# Reshaping a nanobody against a Pseudomonas ABM domain protein

We begin with a nanobody that sits across a patch of helices and strands on an ABM domain-containing protein from Pseudomonas.

Target: MAIRRPLEHQLLIQSRPGHEAALAELLDRLISAAHQLPGCQSYEVQLPATTSDVWRLRGRWADSASLEAYLELPEQHLLGEIFERHALSLQACIDEAPSLGHTYREAS

Starting nanobody: QVQLQESGGGLVQAGGSLRLSCVASGRPVEDLNIVWFRQAPGKERKFVAAILRLTKVYAESVKGRFTISRDNAKNTVHLQMNSLKPEDTAVYYCHSKNIELGPDYWGKGTQVTVSS

Every structure and binding effect we discuss is inferred by computation, and none has been observed experimentally. Numbering runs sequentially along each chain, not by an antibody scheme.

On the helical side, the nanobody's Val35, Phe37 and Phe47 surround target Phe83. CDR2 spans helices and strands, while CDR1 and CDR3 hydrogen-bond to the strand carrying target Gln91 and Ala92. Each round alters the nanobody, starting from the best design so far, the incumbent.

## Round 1

First comes Tyr58Leu/Ala59Lys/Ile99Glu. In CDR2, Tyr58 and Ala59 graze target Gly80 and Glu84, respectively. In CDR3, Ile99 nestles among target Leu12, Val54 and residues 89 to 91.

The variant comes out far behind in the prediction, with no reliable pose. Burying a charge among those partly greasy neighbours is a plausible cost, though three things change at once.

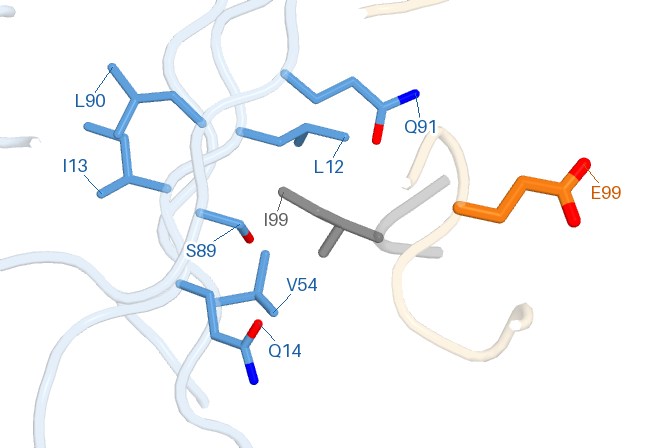
Ile99Glu on the incumbent's pose near target Leu12, Val54 and Gln91, with the old side chain gray, the new one orange and target residues blue. Here and below, any dashes link polar atoms that lie close in one sampled model; some don't hold up in repeat predictions, and the text doesn't count them.

## Round 2

Lys97Tyr/Asp104Glu changes CDR3. Lys97 brushes target Gln14, Ser89 and Gln91, while Asp104 has no lasting contact.

In the prediction, this pair comes out behind. Tyr97 loses touch with Gln14, and Glu104 finds no partner. A flexible amine may suit this polar patch better than a ring.

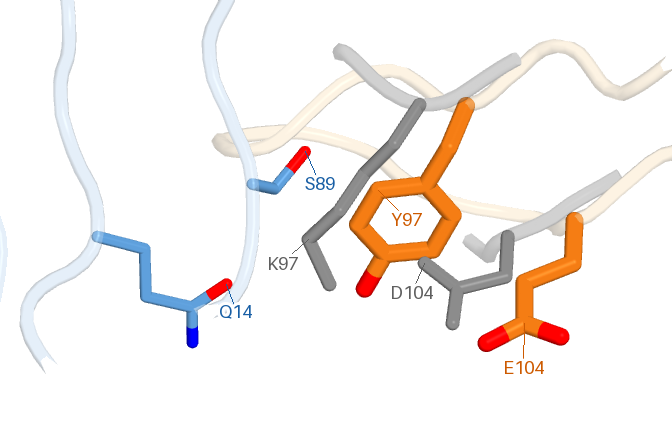
Lys97Tyr/Asp104Glu with target Gln14 and Ser89.

## Round 3

Next is Glu30Ser/Glu100Leu. Glu30, in CDR1, makes no regular contact; Glu100 rests against target Leu12 and forms a salt bridge with target Arg56.

The prediction puts it far behind, without a trustworthy pose. Leucine cannot pair with arginine's charge, so the missing bridge is our likeliest suspect.

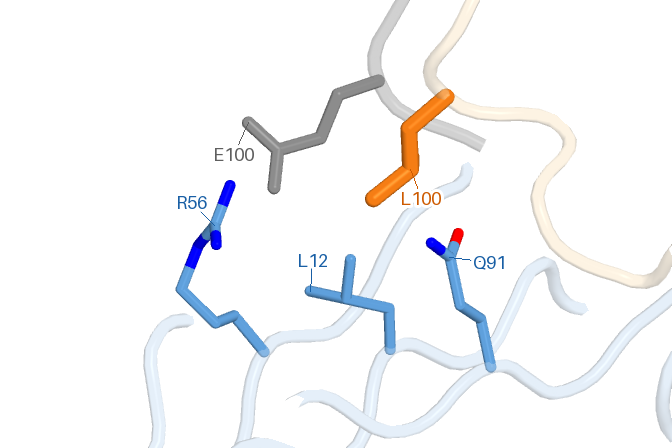
Glu100Leu, laid onto the incumbent's pose, with target Leu12 and Arg56.

## Round 4

Lys97Tyr/Glu100Leu replaces both the lysine near target Gln14 and the glutamate paired with target Arg56.

This comes out far behind in the prediction, and its placement is uncertain. Stripping two charges from CDR3 probably leaves the loop poorly matched to these polar partners.

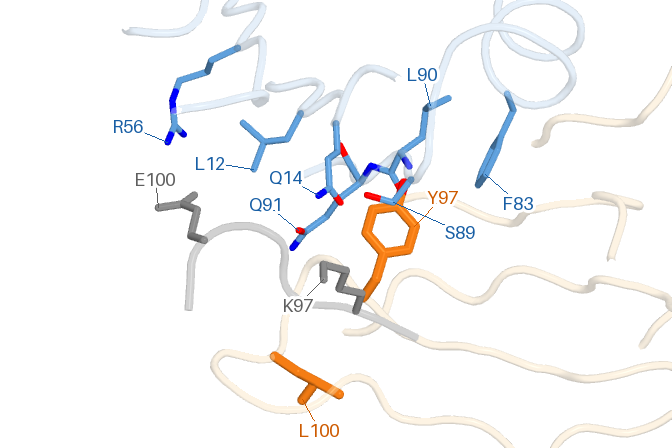
Lys97Tyr/Glu100Leu on the incumbent's pose, near target Gln14, Arg56 and Gln91.

## Round 5

Glu30Ser/Lys97Tyr pairs a position without stable contacts with the lysine that skims target Gln14, Ser89 and Gln91.

Far behind is where the prediction places it, again with no dependable pose. Such light contacts do not explain so large a drop. Glu100 is intact here, so Glu30Ser may also have contributed in round 3.

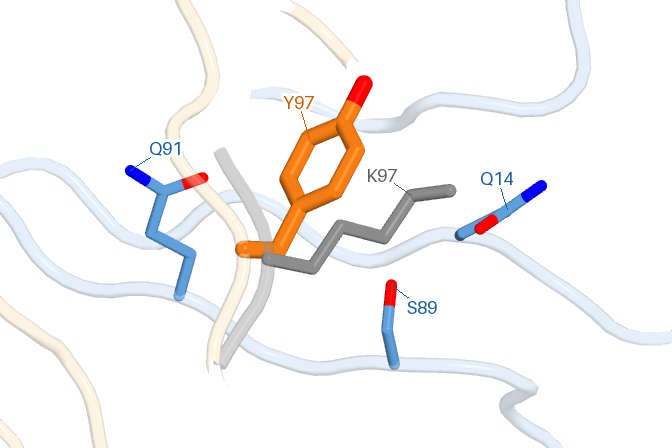
Lys97Tyr, placed on the incumbent's pose, beside target Gln14, Ser89 and Gln91.

## Round 6

Now consider Tyr58Leu/Ile99Met. Tyr58 just reaches target Gly80, and Ile99 fills the space by target Leu12 and Val54.

The variant falls far behind in the prediction and has no convincing pose. Methionine keeps position 99 hydrophobic, so either shape matters there or Tyr58 does more than its contact suggests.

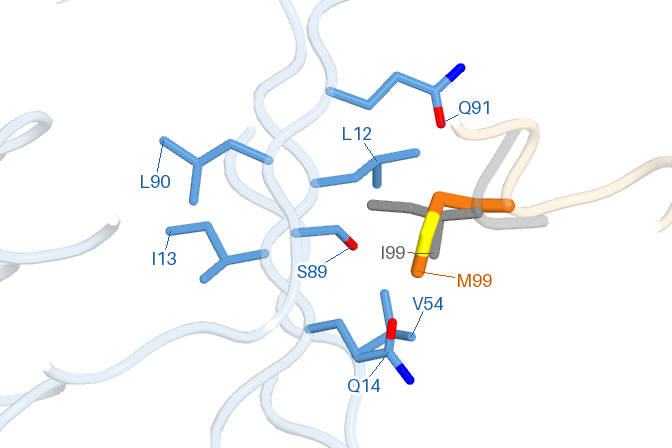
Ile99Met on the incumbent's pose, among target Leu12, Val54 and Gln91.

## Round 7

Tyr58Asp/Ile99Leu revisits the same residues, one at the edge of target Gly80, the other against target Leu12 and Val54.

It too comes out far behind in the prediction, with its pose unresolved. All three variants lacking Tyr58 have fared this way, hinting at a structural role, but each also changes position 99.

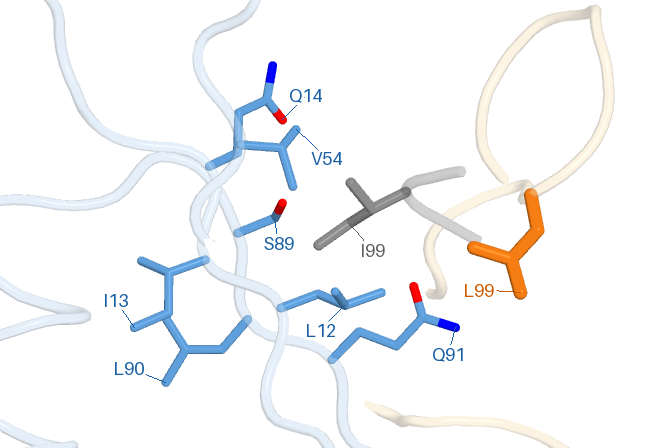
Ile99Leu, overlaid on the incumbent's pose, with target Leu12, Val54 and Gln91.

## Round 8

We turn to Arg53Glu/Asp104Glu. Arg53, in CDR2, leans on target Ala92; Asp104 has no consistent partner.

The pair comes out ahead in the prediction and becomes the incumbent. Glu53 lies along target Ala92, Cys93 and Ile94, while Glu104 remains unengaged. Nanobody Lys97 gains a hydrogen bond to target Gln14 and Leu52 reaches target Gln91, although Asn33 loses its bond to the target's Ala92 backbone. A shorter side chain at 53 may seat the loop better, but its effect is not isolated.

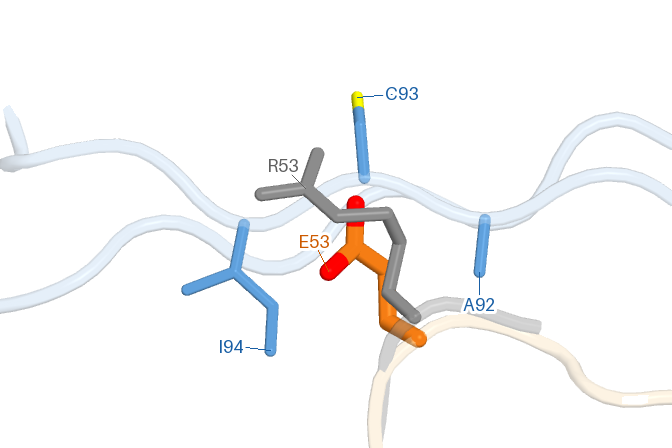
Arg53Glu beside target Ala92, Cys93 and Ile94.

## Round 9

Pro103Asp is a single substitution at a CDR3 position with no persistent target contact.

The prediction has it ahead, so we carry it forward. Asp103 makes no steady contact either, though nanobody Ala59 now settles against target Glu84. The benefit is presumably indirect, perhaps through loop shape or overall charge.

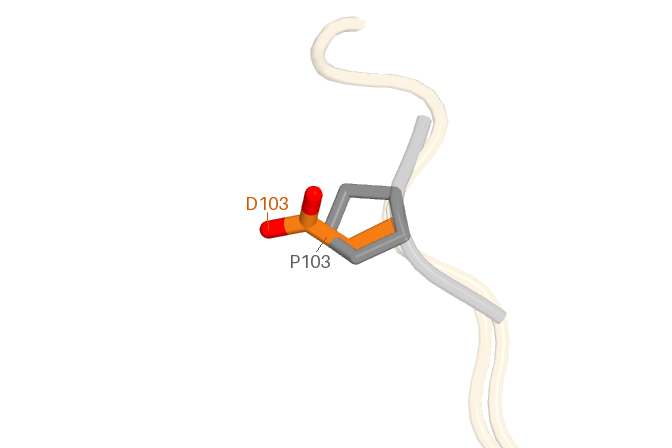
Pro103Asp, with no target residue close enough to draw.

## Round 10

Leu54Phe/Ala59Asp alters CDR2, where Leu54 bridges target Leu71 and Ile94, and Ala59 meets target Glu84.

This design comes out far behind in the prediction. Phe54 keeps Ile94 but loses Leu71. Asp59 brings a negative charge close to Glu84, which loses its contacts with nanobody Phe47 and Glu60. Repulsion and a poorly fitting ring could both contribute.

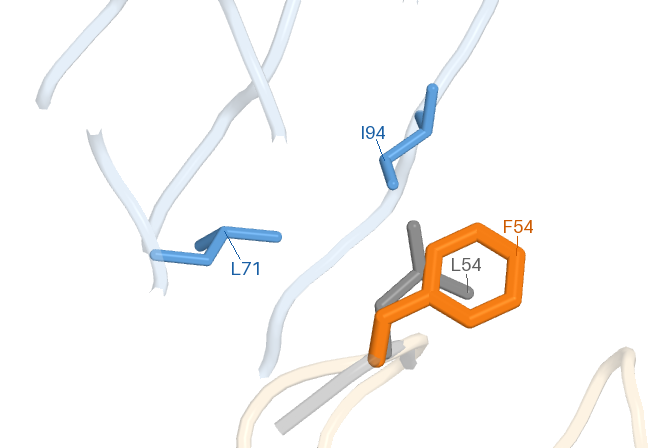
Leu54Phe with target Leu71 and Ile94.

## Round 11

Asn33Leu/Val35Thr takes us to CDR1. Asn33 touches target Gln91 and currently hydrogen-bonds to the backbone of target Leu90; Val35 lies against target Phe83.

The predicted result is far behind the incumbent, with no credible pose. Leucine's side chain cannot hydrogen-bond, and threonine puts a hydroxyl beside an aromatic ring. Either might hurt.

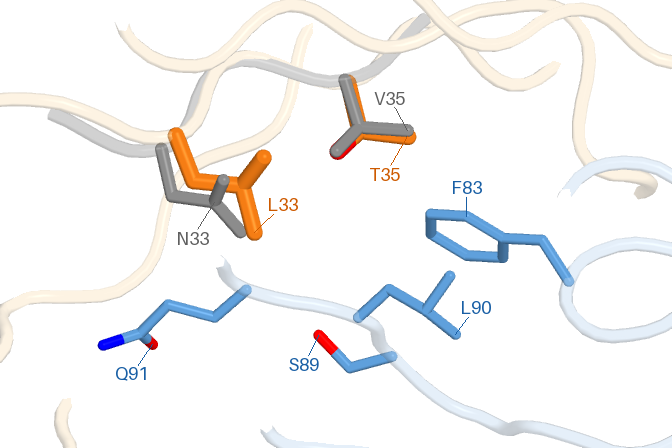
Asn33Leu/Val35Thr on the incumbent's pose, near target Phe83, Leu90 and Gln91.

## Round 12

In Val35Trp/Asn98Tyr, the outgoing valine contacts target Phe83, and the asparagine, in CDR3, grazes target Gln91.

These larger residues come out far behind in the prediction. Trp35 touches Phe83 and also target Leu90, while Tyr98 still only skims Gln91. Nanobody Asn33, Thr55 and Ala59 lose interactions with target Leu90, Leu71 and Glu84, respectively, suggesting that bulk shifts the fit.

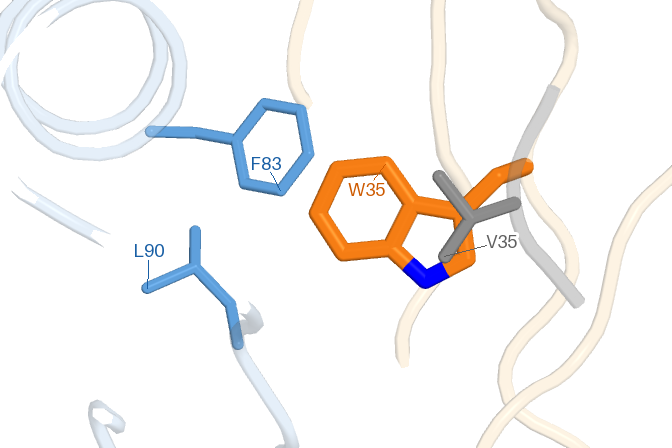
Val35Trp with target Phe83 and Leu90.

## Round 13

Val35Pro/Glu53Ala/Ile99Leu spans all three loops. Val35 meets target Phe83, Glu53 follows target residues 92 to 94, and Ile99 sits by target Leu12, Val54 and residues 89 to 91.

Together they come out ahead in the prediction, giving us a new incumbent. Pro35 retains Phe83, and Ala53 touches only Ile94. Leu99 trades target Val54 and Leu90 for Ile13 and Gln14, keeping its backbone bond to Gln91. Nanobody Asn33 switches its bond back to target Ala92, Thr55 bonds to the backbone of target Leu71, and Leu52 reaches target Leu79.

Compact nonpolar side chains may allow better seating, though none earns individual credit. Since Leu99 is tolerated here, Tyr58Asp looks the likelier problem in round 7.

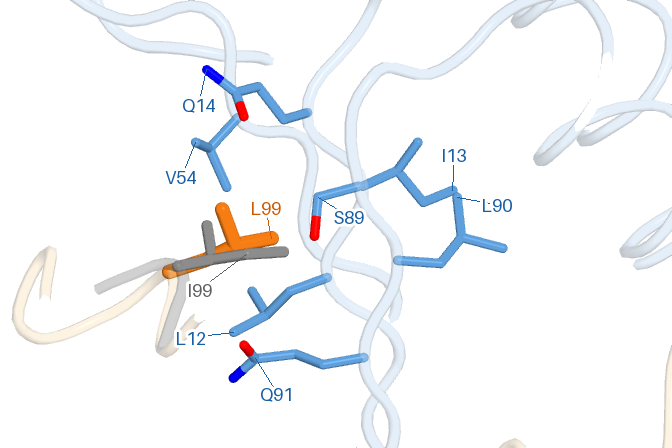
Ile99Leu among target Leu12, Ile13, Gln14 and Gln91.

## Round 14

Ala53Gly/Leu99Asn/Glu100Leu replaces the residues contacting target Ile94, the strand around target Leu12, and target Arg56, respectively.

The prediction leaves this variant far behind and unable to settle into a clear pose. Removing a methyl group, a hydrophobic anchor and a salt bridge together probably costs too much.

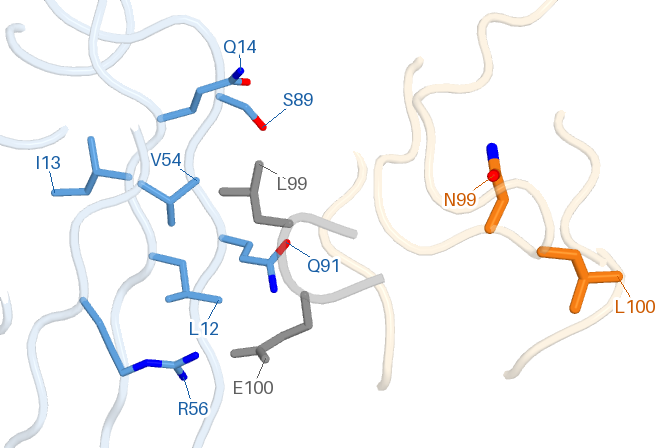
Leu99Asn/Glu100Leu on the incumbent's pose, near target Leu12, Arg56 and Gln91.

## Round 15

Here we have Asn33Gln/Leu52Ile/Ala59Trp. Asn33 bonds to the backbone of target Ala92, Leu52 contacts target Leu79, Leu90 and Gln91, and Ala59 abuts target Glu84.

It comes out far behind in the prediction, lacking a reliable pose. Glutamine may overshoot the hydrogen bond, isoleucine branches differently, and tryptophan may crowd the helix.

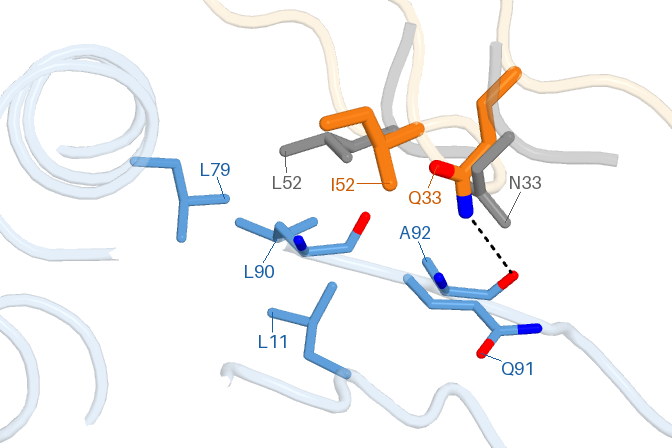
Asn33Gln/Leu52Ile with target Leu79, Leu90, Gln91 and Ala92.

## Round 16

Leu52Ile/Ala59Ser/Leu99Phe changes the residues against target Leu79 and Leu90, against target Glu84, and between target Leu12 and Gln91, respectively.

In the prediction, the trio lands far behind. Ile52 exchanges target Gln91 for Ala92, and Ser59 keeps Glu84. Phe99 adds target Val54 but loses the backbone bond to Gln91, while nanobody Lys97 gains one and Glu100 leaves target Leu12. The ring may displace CDR3, though the other substitutions could share the blame.

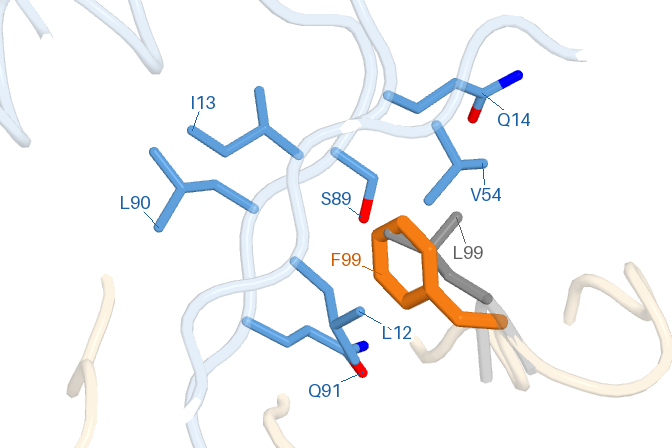
Leu99Phe among target Leu12, Val54 and Gln91.

## What this target wants

The best design is the one from round 13, carrying Val35Pro/Arg53Ala/Ile99Leu/Pro103Asp/Asp104Glu. It comes out far ahead of the start in the prediction, with a confidently modelled interface.

Final nanobody: QVQLQESGGGLVQAGGSLRLSCVASGRPVEDLNIPWFRQAPGKERKFVAAILALTKVYAESVKGRFTISRDNAKNTVHLQMNSLKPEDTAVYYCHSKNLELGDEYWGKGTQVTVSS

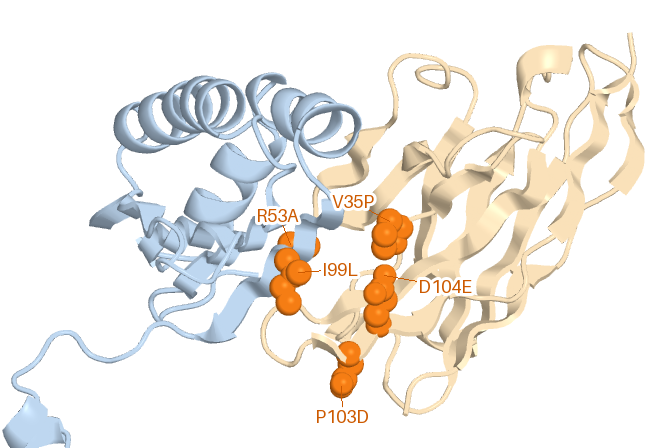
The final complex, target pale blue and nanobody pale orange, with side chains that differ from the start as orange spheres.

The predictions favor a nonpolar cradle for target Phe83, formed by nanobody Pro35, Phe37, Phe47 and Ala50. They favor aliphatic side chains at nanobody positions 52, 54 and 57 against target Leu71, Leu79, Leu90 and Ile94, small residues at 53 and 59, and leucine or isoleucine at 99.

Around that packing, they favor polar pairings from nanobody to target: Asn33 and Thr55 to the backbones of Ala92 and Leu71, Lys97 to Gln14, and Glu100 to Arg56. Aspartate at 103 helps without steady contact.

They disfavor bulky rings at nanobody positions 35, 54, 59, 97 and 99, polar residues at 99, negative charge beside target Glu84, and losing Tyr58 or Glu100. Those warnings all come from combined substitutions, so each remains an inference.